Substitutions in a minibinder against ribosomal protein L30

The target is bacterial 50S ribosomal protein L30, a component of the large ribosomal subunit. The site spans helices, strands and loops.

Target sequence: MSGVNKTNGGVIAHALQRLRNQYGFKGSDKEARRLLGICRKVAGNTDKILISSKSLKAHGISAEKLKKLGIPDGKLFAIISRGVVISVMEVAEFRKRNK

Starting binder, 86 residues: SRPRRDLINLLRIARKYGLPPELRRKLAGVDFGDDSLVPVQVYQILARYLDKHPEYEENAINFLREFLREYGTPKEIAEDFVRALQ

Modelled complex:
């Protein structure tokens, strides 16, 4: 992976800002970076991953954890480029922009 | 309108930094309807192009840095996108 994935744990500030401002994330910045960093790890070489308990259970992210953090289970994509989480958006929004 | 002006400015800066016509055509497709997603779209177009044309990396970085600054993207966010492109 590029050297850029070392910065901020492979999660850029835009992704954190969207998670906080658009989706009511109830955790700290550290928790947000941990969640999105897990998404990056699980996604491997893919360019998006669904933020869901189904996708993330093996890494300790349960449906209860997502609810506690204010994240709607299975409704958001983490968007990944060059090994870095660059944004978060709703599945519906992703579909509009990628027709 | 503001979306038209933003598009004109995007393409002006793209020409300033010598981005090739194929890349400028892709950039012309940016949707300025959601302010928070403009940097994402621009970044993704550049990253995908650079995967196939790495010789344009310096040009794309200079373009992205200036465009995001003029577009008004917060400095921390703009710097993160620039770093991610590298």
């Amino acid at each position: 992976m590029s050297g850029v994935n070392k910065t901020n744990g492979g999660v850029i500030a835009h992704a954190l800002q969207r998670l906080r401002n658009q989706y009511g994330f109830k955790g700290s910045d550290k928790e947000a970076r941990r969640l999105l960093g897990i998404c990056r790890k699980v996604a491997g070489n893919t360019d998006k991953i669904l933020i869901s308990s189904k996708s993330l259970k093996a890494h300790g992210i349960s449906a209860e954890k997502l609810k506690k953090l204010g994240i709607p289970d299975g409704k958001l994509f983490a968007i990944i480029s060059r090994g870095v989480v660059i944004s978060v958006m709703e599945v519906a929004e992703f579909r509009k922009r990628n027709k | 309108s503001r979306p038209r002006r933003d598009l004109i400015n995007l393409l002006r800066i793209a020409r300033k930094y010598g981005l090739p016509p194929e890349l400028r055509r892709k950039l012309a497709g940016v949707d300025f309807g959601d302010d928070s997603l403009v940097p994402v779209q621009v970044y993704q177009i550049l990253a995908r192009y650079l995967d196939k044309h790495p010789e344009y990396e310096e040009n794309a970085i200079n373009f992205l840095r200036e465009f995001l600054r003029e577009y008004g993207t917060p400095k921390e966010i703009a710097e993160d996108f620039v770093r991610a492109l590298q």

Nothing here is measured in a laboratory; both the structures and the outcomes are computed. Each step alters the binder and is compared with the best design so far. Substitutions are carried forward only where stated.

Step 1 combines Glu76Leu and Asp80Val in helix 5. Both original residues touch target Ala13, and Asp80 also hydrogen-bonds to its backbone and lies against target Ile12. The variant's predicted affinity sinks far below that of the starting design, and no reliable bound arrangement emerges. Valine cannot make the aspartate's hydrogen bond, which may contribute.

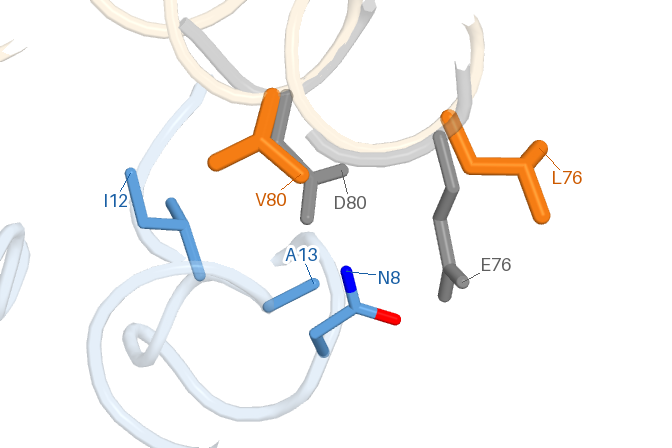
Asp80Val and Glu76Leu, overlaid on the earlier pose near target Asn8, Ile12 and Ala13, with old side chains gray, new ones orange and target residues blue. Dashes in these pictures mark polar contacts in a single prediction; some don't hold up in repeat predictions, and the text doesn't count them.

Step 2 is Asn62Arg, at a helix 4 position with no steady target contact. Modelled affinity holds about steady. The arginine also finds no lasting partner, which probably explains the indifference.

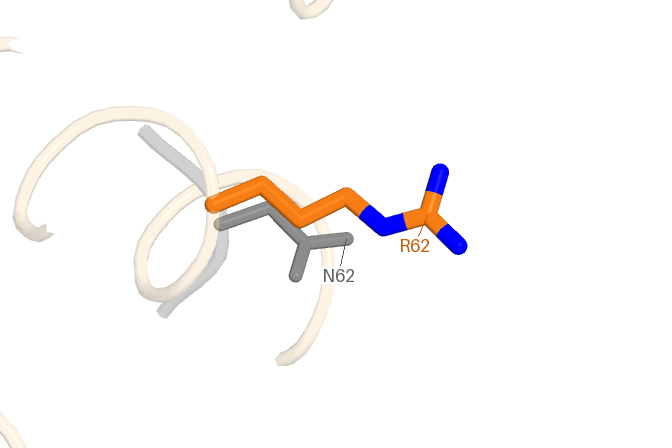
Asn62Arg, with no target residue near enough to draw.

Step 3, Arg83Tyr, replaces a helix 5 residue resting against target Thr7. The predicted grip is looser than before. The variant's placement is uncertain, but a rigid ring may suit this spot less than a flexible, charged chain.

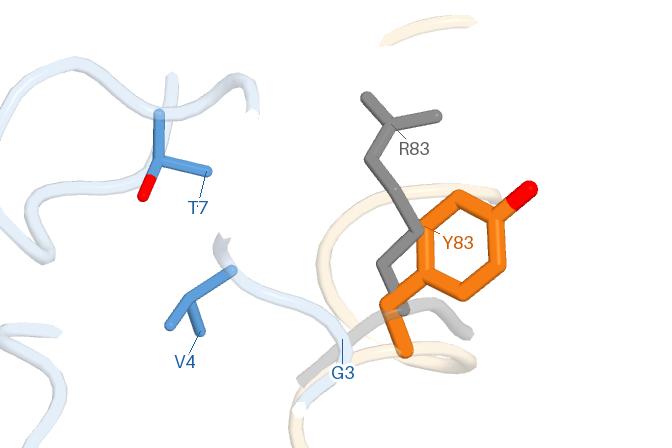
Arg83Tyr beside target Gly3, Val4 and Thr7.

Step 4 pairs Leu37Lys with Leu85Tyr. Leu37, in helix 3, lies against target Arg18, Glu93 and Arg97, while Leu85, in helix 5, makes a backbone hydrogen bond to target Arg82. Here the pair sharply lowers predicted binding, leaving no dependable pose. A lysine between two arginines is plausibly repelled, though the tyrosine may share responsibility.

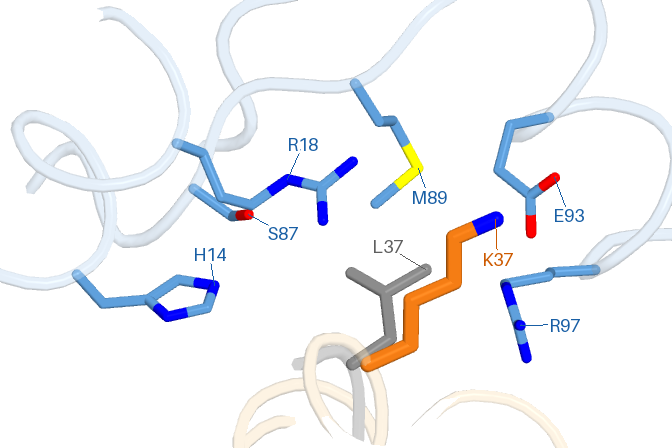
Leu37Lys, overlaid on the earlier pose near target Arg18, Glu93 and Arg97.

Step 5, Phe81Leu, changes a helix 5 ring that rests on target Ile12 and His14. Computed affinity falls below that of the best design so far. The bound position is unresolved, but leucine probably covers this patch less fully.

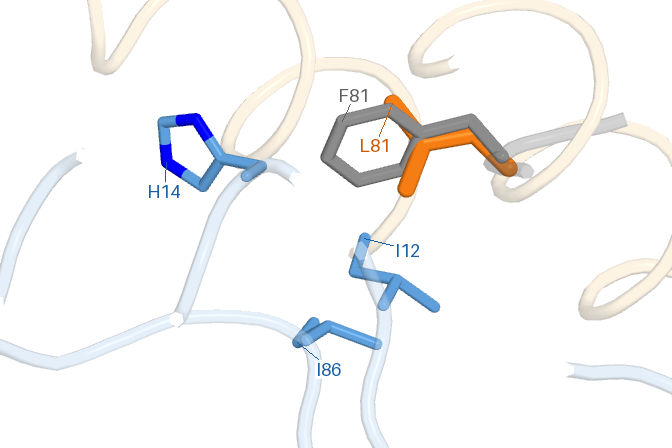
Phe81Leu beside target Ile12, His14 and Ile86.

Step 6, Leu37Met, returns to the leucine against target Arg18, Glu93 and Arg97. Predicted affinity goes up, and the substitution is carried forward. Methionine keeps both arginine contacts, and its unbranched chain may fit between them more easily. The salt bridge to target Arg97 passes from binder Asp31 to Asp34, and binder Ser36 loses a backbone hydrogen bond to target His14.

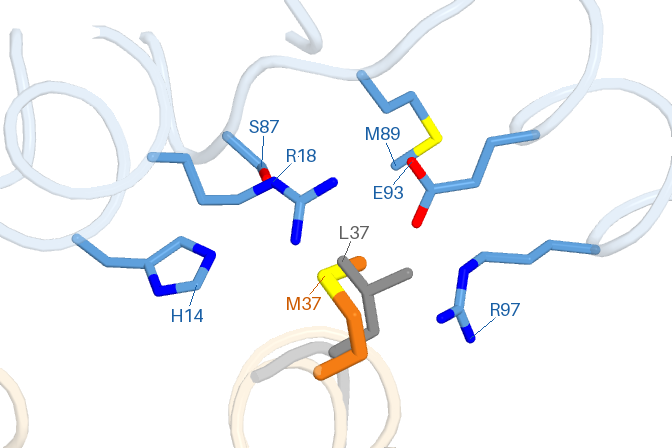
Leu37Met among target Arg18, Glu93 and Arg97.

Step 7 combines Asp34Lys and Gln41Glu. Asp34, in a loop, pairs with target Arg97 but sits near the like charge of target Glu93; Gln41, in helix 3, only grazes that arginine. The modelled grip loosens. Glu41 takes over the salt bridge, Lys34 lies against target Arg97, and binder Arg83 leaves target Thr7. Placing a positive charge beside the arginine may cost more than the new bridge returns.

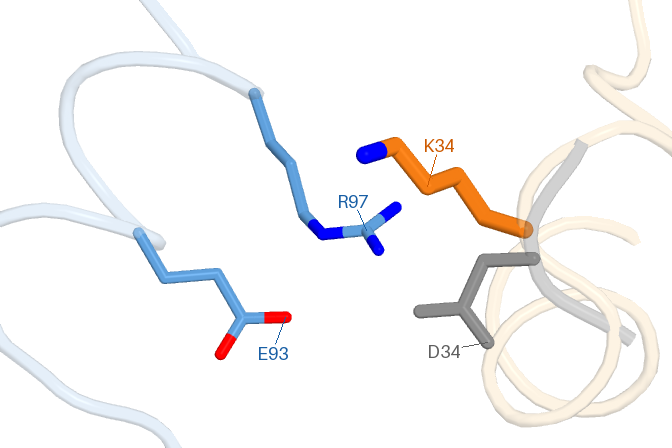
Asp34Lys beside target Glu93 and Arg97.

Step 8, Met37Ser, shortens the side chain lying along target Arg18 and Arg97. The change greatly lowers predicted binding. Serine hydrogen-bonds to target Arg97 but loses the packing against both arginines, and binder Ile77 leaves target Ala13. One hydrogen bond apparently cannot replace a long chain here.

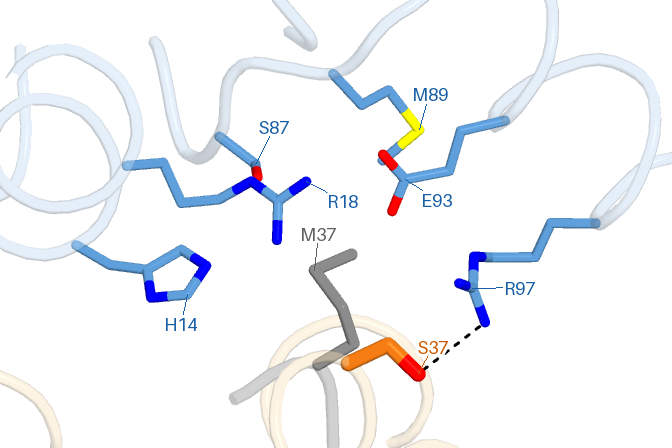
Met37Ser among target His14, Arg18 and Arg97.

Step 9, Asp51Glu, lengthens a helix 3 acid that forms a salt bridge with target Arg82. Expected affinity drops below that of the best design so far. Glutamate makes no steady contact, although binder Ala84 gains a backbone hydrogen bond to that arginine. The bridge seems to depend on length as well as charge.

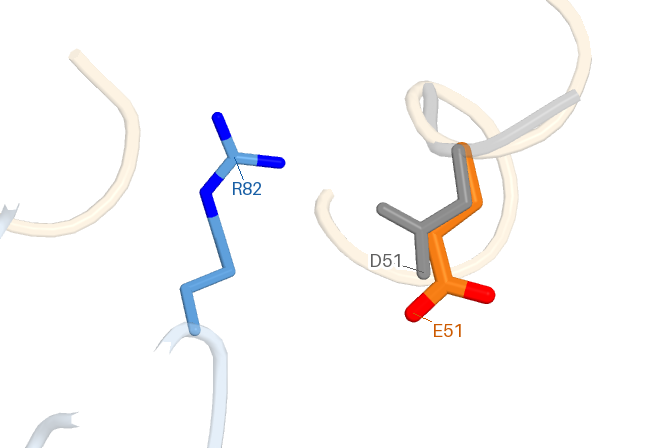
Asp51Glu beside target Arg82.

Step 10 joins Pro21Glu, at a helix 2 position without steady contact, to Met37Glu, between target Arg18 and Arg97. Predicted affinity rises, and both are carried forward. Glu37 keeps the packing, forms salt bridges with both arginines and hydrogen-bonds to target His14 and Ser87, despite the nearby negative charge of target Glu93. Glu21 remains uninvolved, so Glu37 is the likelier cause, though it is not tested alone.

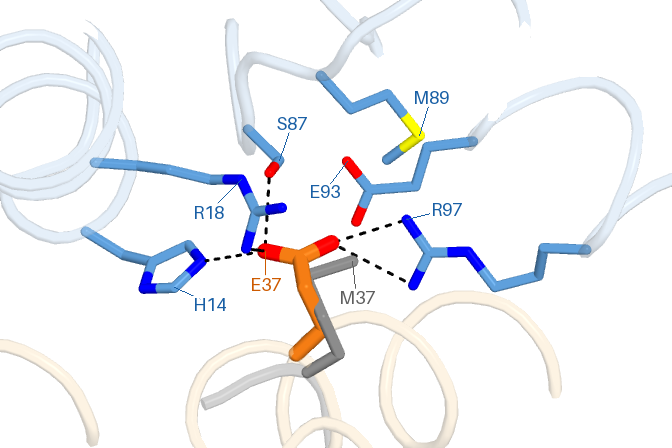
Met37Glu among target His14, Arg18, Ser87, Glu93 and Arg97.

Step 11, Val40Asp, alters a helix 3 residue nestled against target His14 and Ser87. The computed grip is far looser than before. Aspartate hydrogen-bonds to both and pairs with target Arg18, but binder Glu37 loses its bond to the histidine and its packing against the arginine. The two acids probably compete for partners, and burying a second charge may be costly.

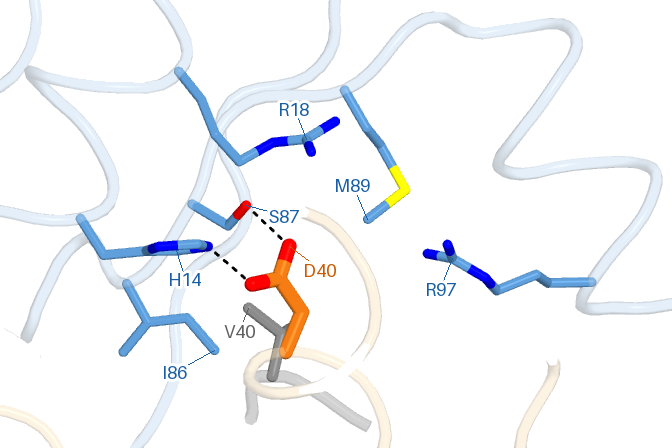
Val40Asp near target His14, Arg18 and Ser87.

Step 12 combines Asp34Tyr and Arg83Trp. Asp34 lies near target Glu93, and Arg83 now rests against target Lys6 and hydrogen-bonds to its backbone. The pair strongly reduces predicted binding. Tyr34 hydrogen-bonds to target Glu93 and touches Arg97, while Trp83 shifts to target Val4 and Asn5. Lost charge at 34 or added bulk at 83 could be responsible.

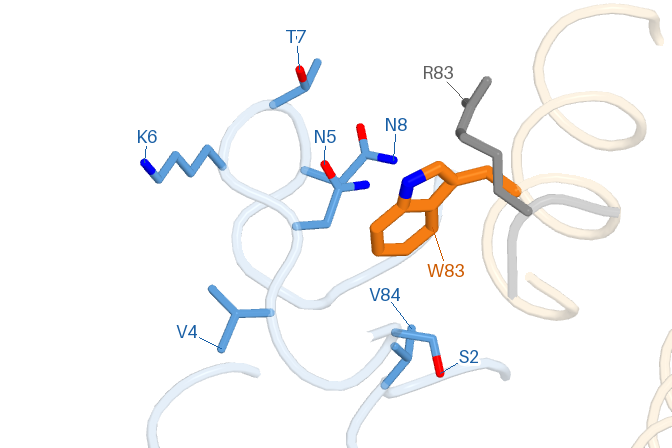
Arg83Trp near target Val4, Asn5 and Lys6.

Step 13, Ile77Gln, changes a helix 5 residue in contact with target Ala13 and His14. Modelled affinity slips below that of the best design so far. Glutamine trades those contacts for a hydrogen bond to target Gln17, and binder Glu76 also leaves target Ala13. This patch appears to prefer nonpolar cover.

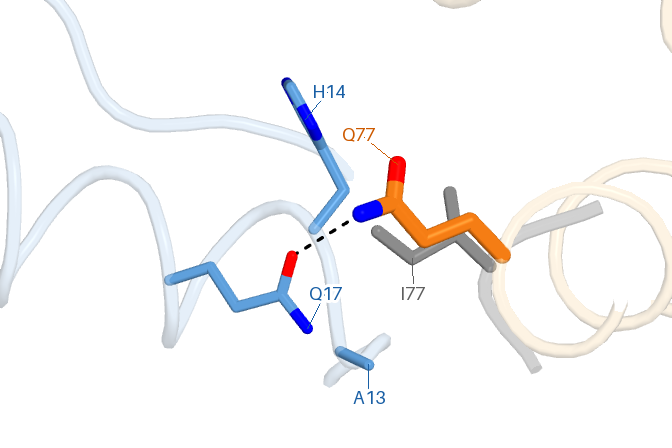
Ile77Gln beside target Ala13, His14 and Gln17.

Step 14, Arg83Lys, replaces the arginine bonded to the backbone of target Lys6. Predicted affinity stays about level, and arginine is retained. Lysine loses the bond and only brushes target Thr7, suggesting that a flexible, positive chain suffices without that bond.

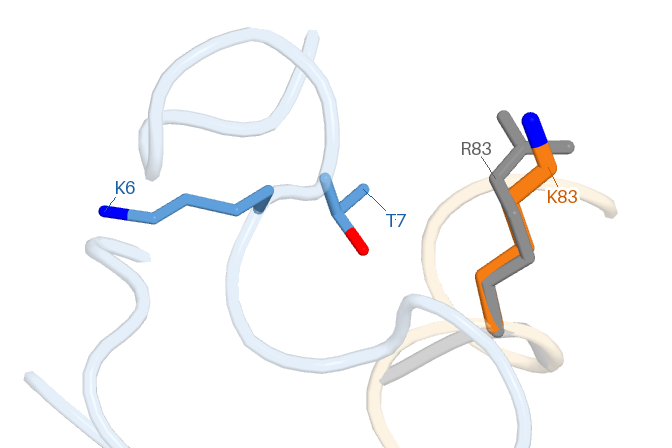
Arg83Lys beside target Lys6 and Thr7.

Step 15 pairs Asp34Tyr with Arg83Phe, again changing the neighbors of target Glu93 and Lys6. The predicted grip is much looser. Tyr34 repeats its earlier contacts, Phe83 scarcely reaches target Thr7, and binder Glu37 loses packing against target Arg97, which gains a hydrogen bond from binder Gln44. All three aromatic residues tried at 83 accompany losses, although Tyr34 may contribute in both pairs.

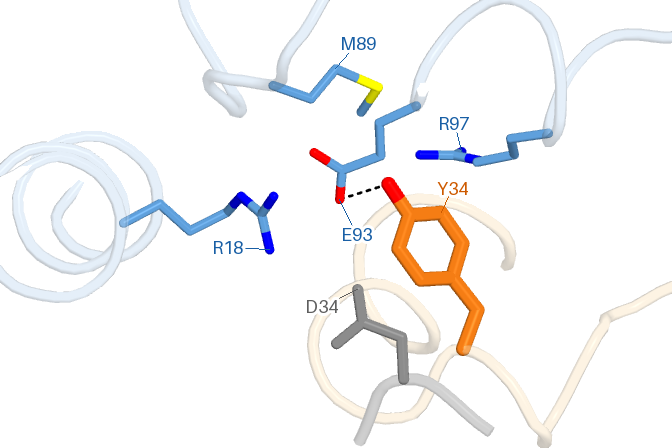
Asp34Tyr near target Arg18, Glu93 and Arg97.

Step 16 combines Gln44Leu and Ala47Asn in helix 3. Gln44 rests on target Ile86, and Ala47 lightly touches target Ser81 and Arg82. Together they greatly lower computed binding. Leu44 keeps its contact and Asn47 hydrogen-bonds to both neighbors, but binder Asp51 loses its bridge to target Arg82, and binder Glu37 and Glu76 lose some packing. The asparagine may draw the arginine from a better partner.

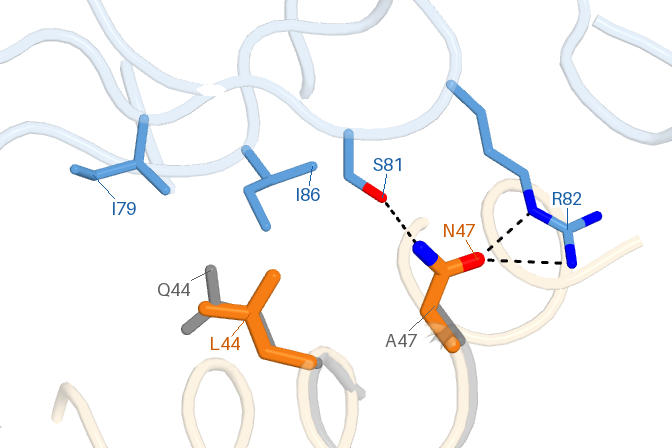
Gln44Leu and Ala47Asn near target Ser81, Arg82 and Ile86.

Step 17, Glu37Asp, shortens the acid linking target His14, Arg18, Ser87 and Arg97. Predicted affinity falls far below that of the best design so far. Aspartate keeps the first three partners but loses Arg97, and binder Ser36 loses its hydrogen bond to target Arg18. As with serine, the chain is probably too short for the space.

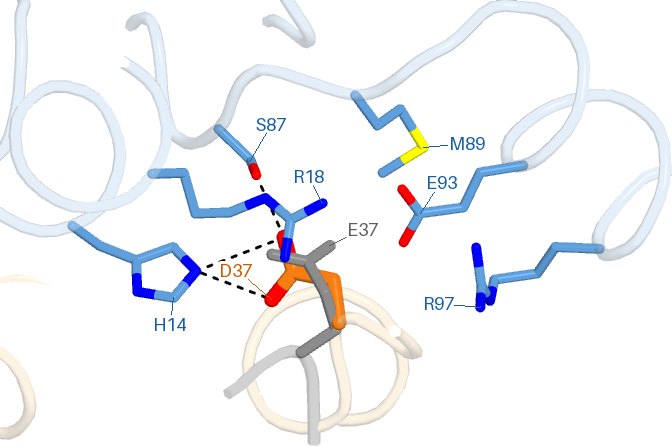
Glu37Asp among target His14, Arg18, Ser87 and Arg97.

Step 18 combines Val40Ala and Ala84Met. Val40 sits against target His14 and Ser87, while Ala84, in helix 5, makes only glancing contact with target Gly3 and Arg82. Modelled affinity goes up, and both are carried forward. Met84 lies against target Val84 and makes a backbone hydrogen bond to target Arg82, whereas Ala40 largely withdraws. Binder Glu37 exchanges target Arg97 for Met89, and binder Asp31 regains its bridge to Arg97. Either the added nonpolar contact or extra room around Glu37 could explain the gain.

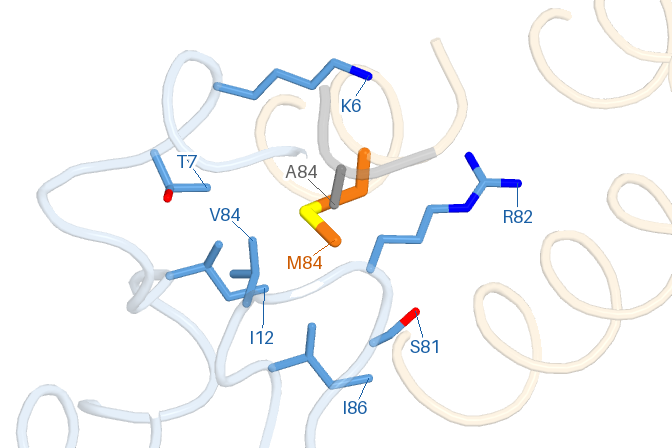
Ala84Met near target Arg82, Val84 and Ile86.

Step 19 pairs Ser36Tyr with Gln86Asp. Ser36, in helix 3, hydrogen-bonds to target Arg18, and the terminal Gln86 makes a backbone hydrogen bond to target Lys6. The predicted grip is far looser than before. Tyr36 lies against target Gln17 and Arg18 and bonds to the glutamine, Asp86 has no steady contact, and binder Ile77 leaves target Ala13. The two lost hydrogen bonds may matter, or the ring may displace the binder.

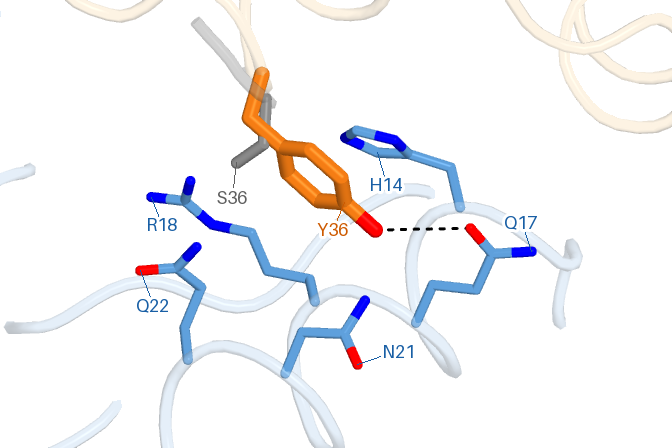
Ser36Tyr beside target His14, Gln17 and Arg18.

The best design overall comes from step 18 and differs from the start by Pro21Glu, Leu37Glu, Val40Ala and Ala84Met. Its interface is modelled with confidence, and its predicted binding is far stronger than that of the starting design.

Final sequence: SRPRRDLINLLRIARKYGLPEELRRKLAGVDFGDDSEVPAQVYQILARYLDKHPEYEENAINFLREFLREYGTPKEIAEDFVRMLQ

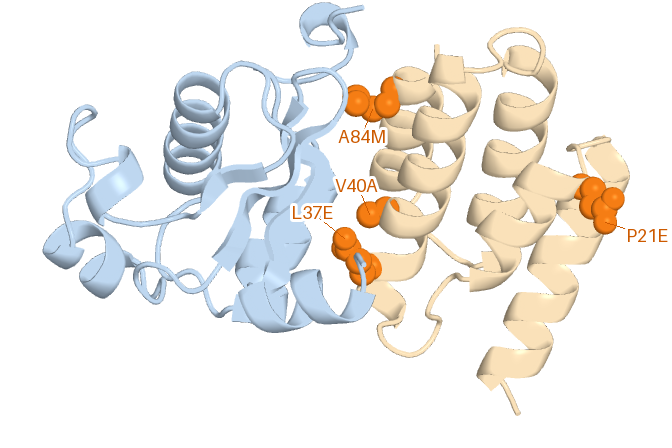
The final complex, with the target pale blue, the binder pale orange and side chains that differ from the start as orange spheres.

The predictions favor a binder that meets the target's arginines with acids of suitable length. Position 37 needs a long side chain, with glutamate best among those tried, reaching target His14, Arg18 and Ser87. Binder Asp51 suits target Arg82, and Asp31 and Asp34 pair with target Arg97. In helix 5, the predictions favor nonpolar Ile77 and Phe81 over the target's Ile12, Ala13 and His14, with Asp80 bonding to the backbone there, and arginine or lysine at 83. Methionine at 84 is favored together with alanine at 40. Binder Tyr43 and Gln44 cover target Ile86, though neither is tested alone.

The predictions disfavor short side chains at 37, aspartate at 40, glutamate at 51 and aromatic rings at 83. Lysine at 34 or 37 is also suspect, on evidence from paired substitutions only. New hydrogen bonds that displace existing packing or salt bridges repeatedly accompany weaker predicted binding.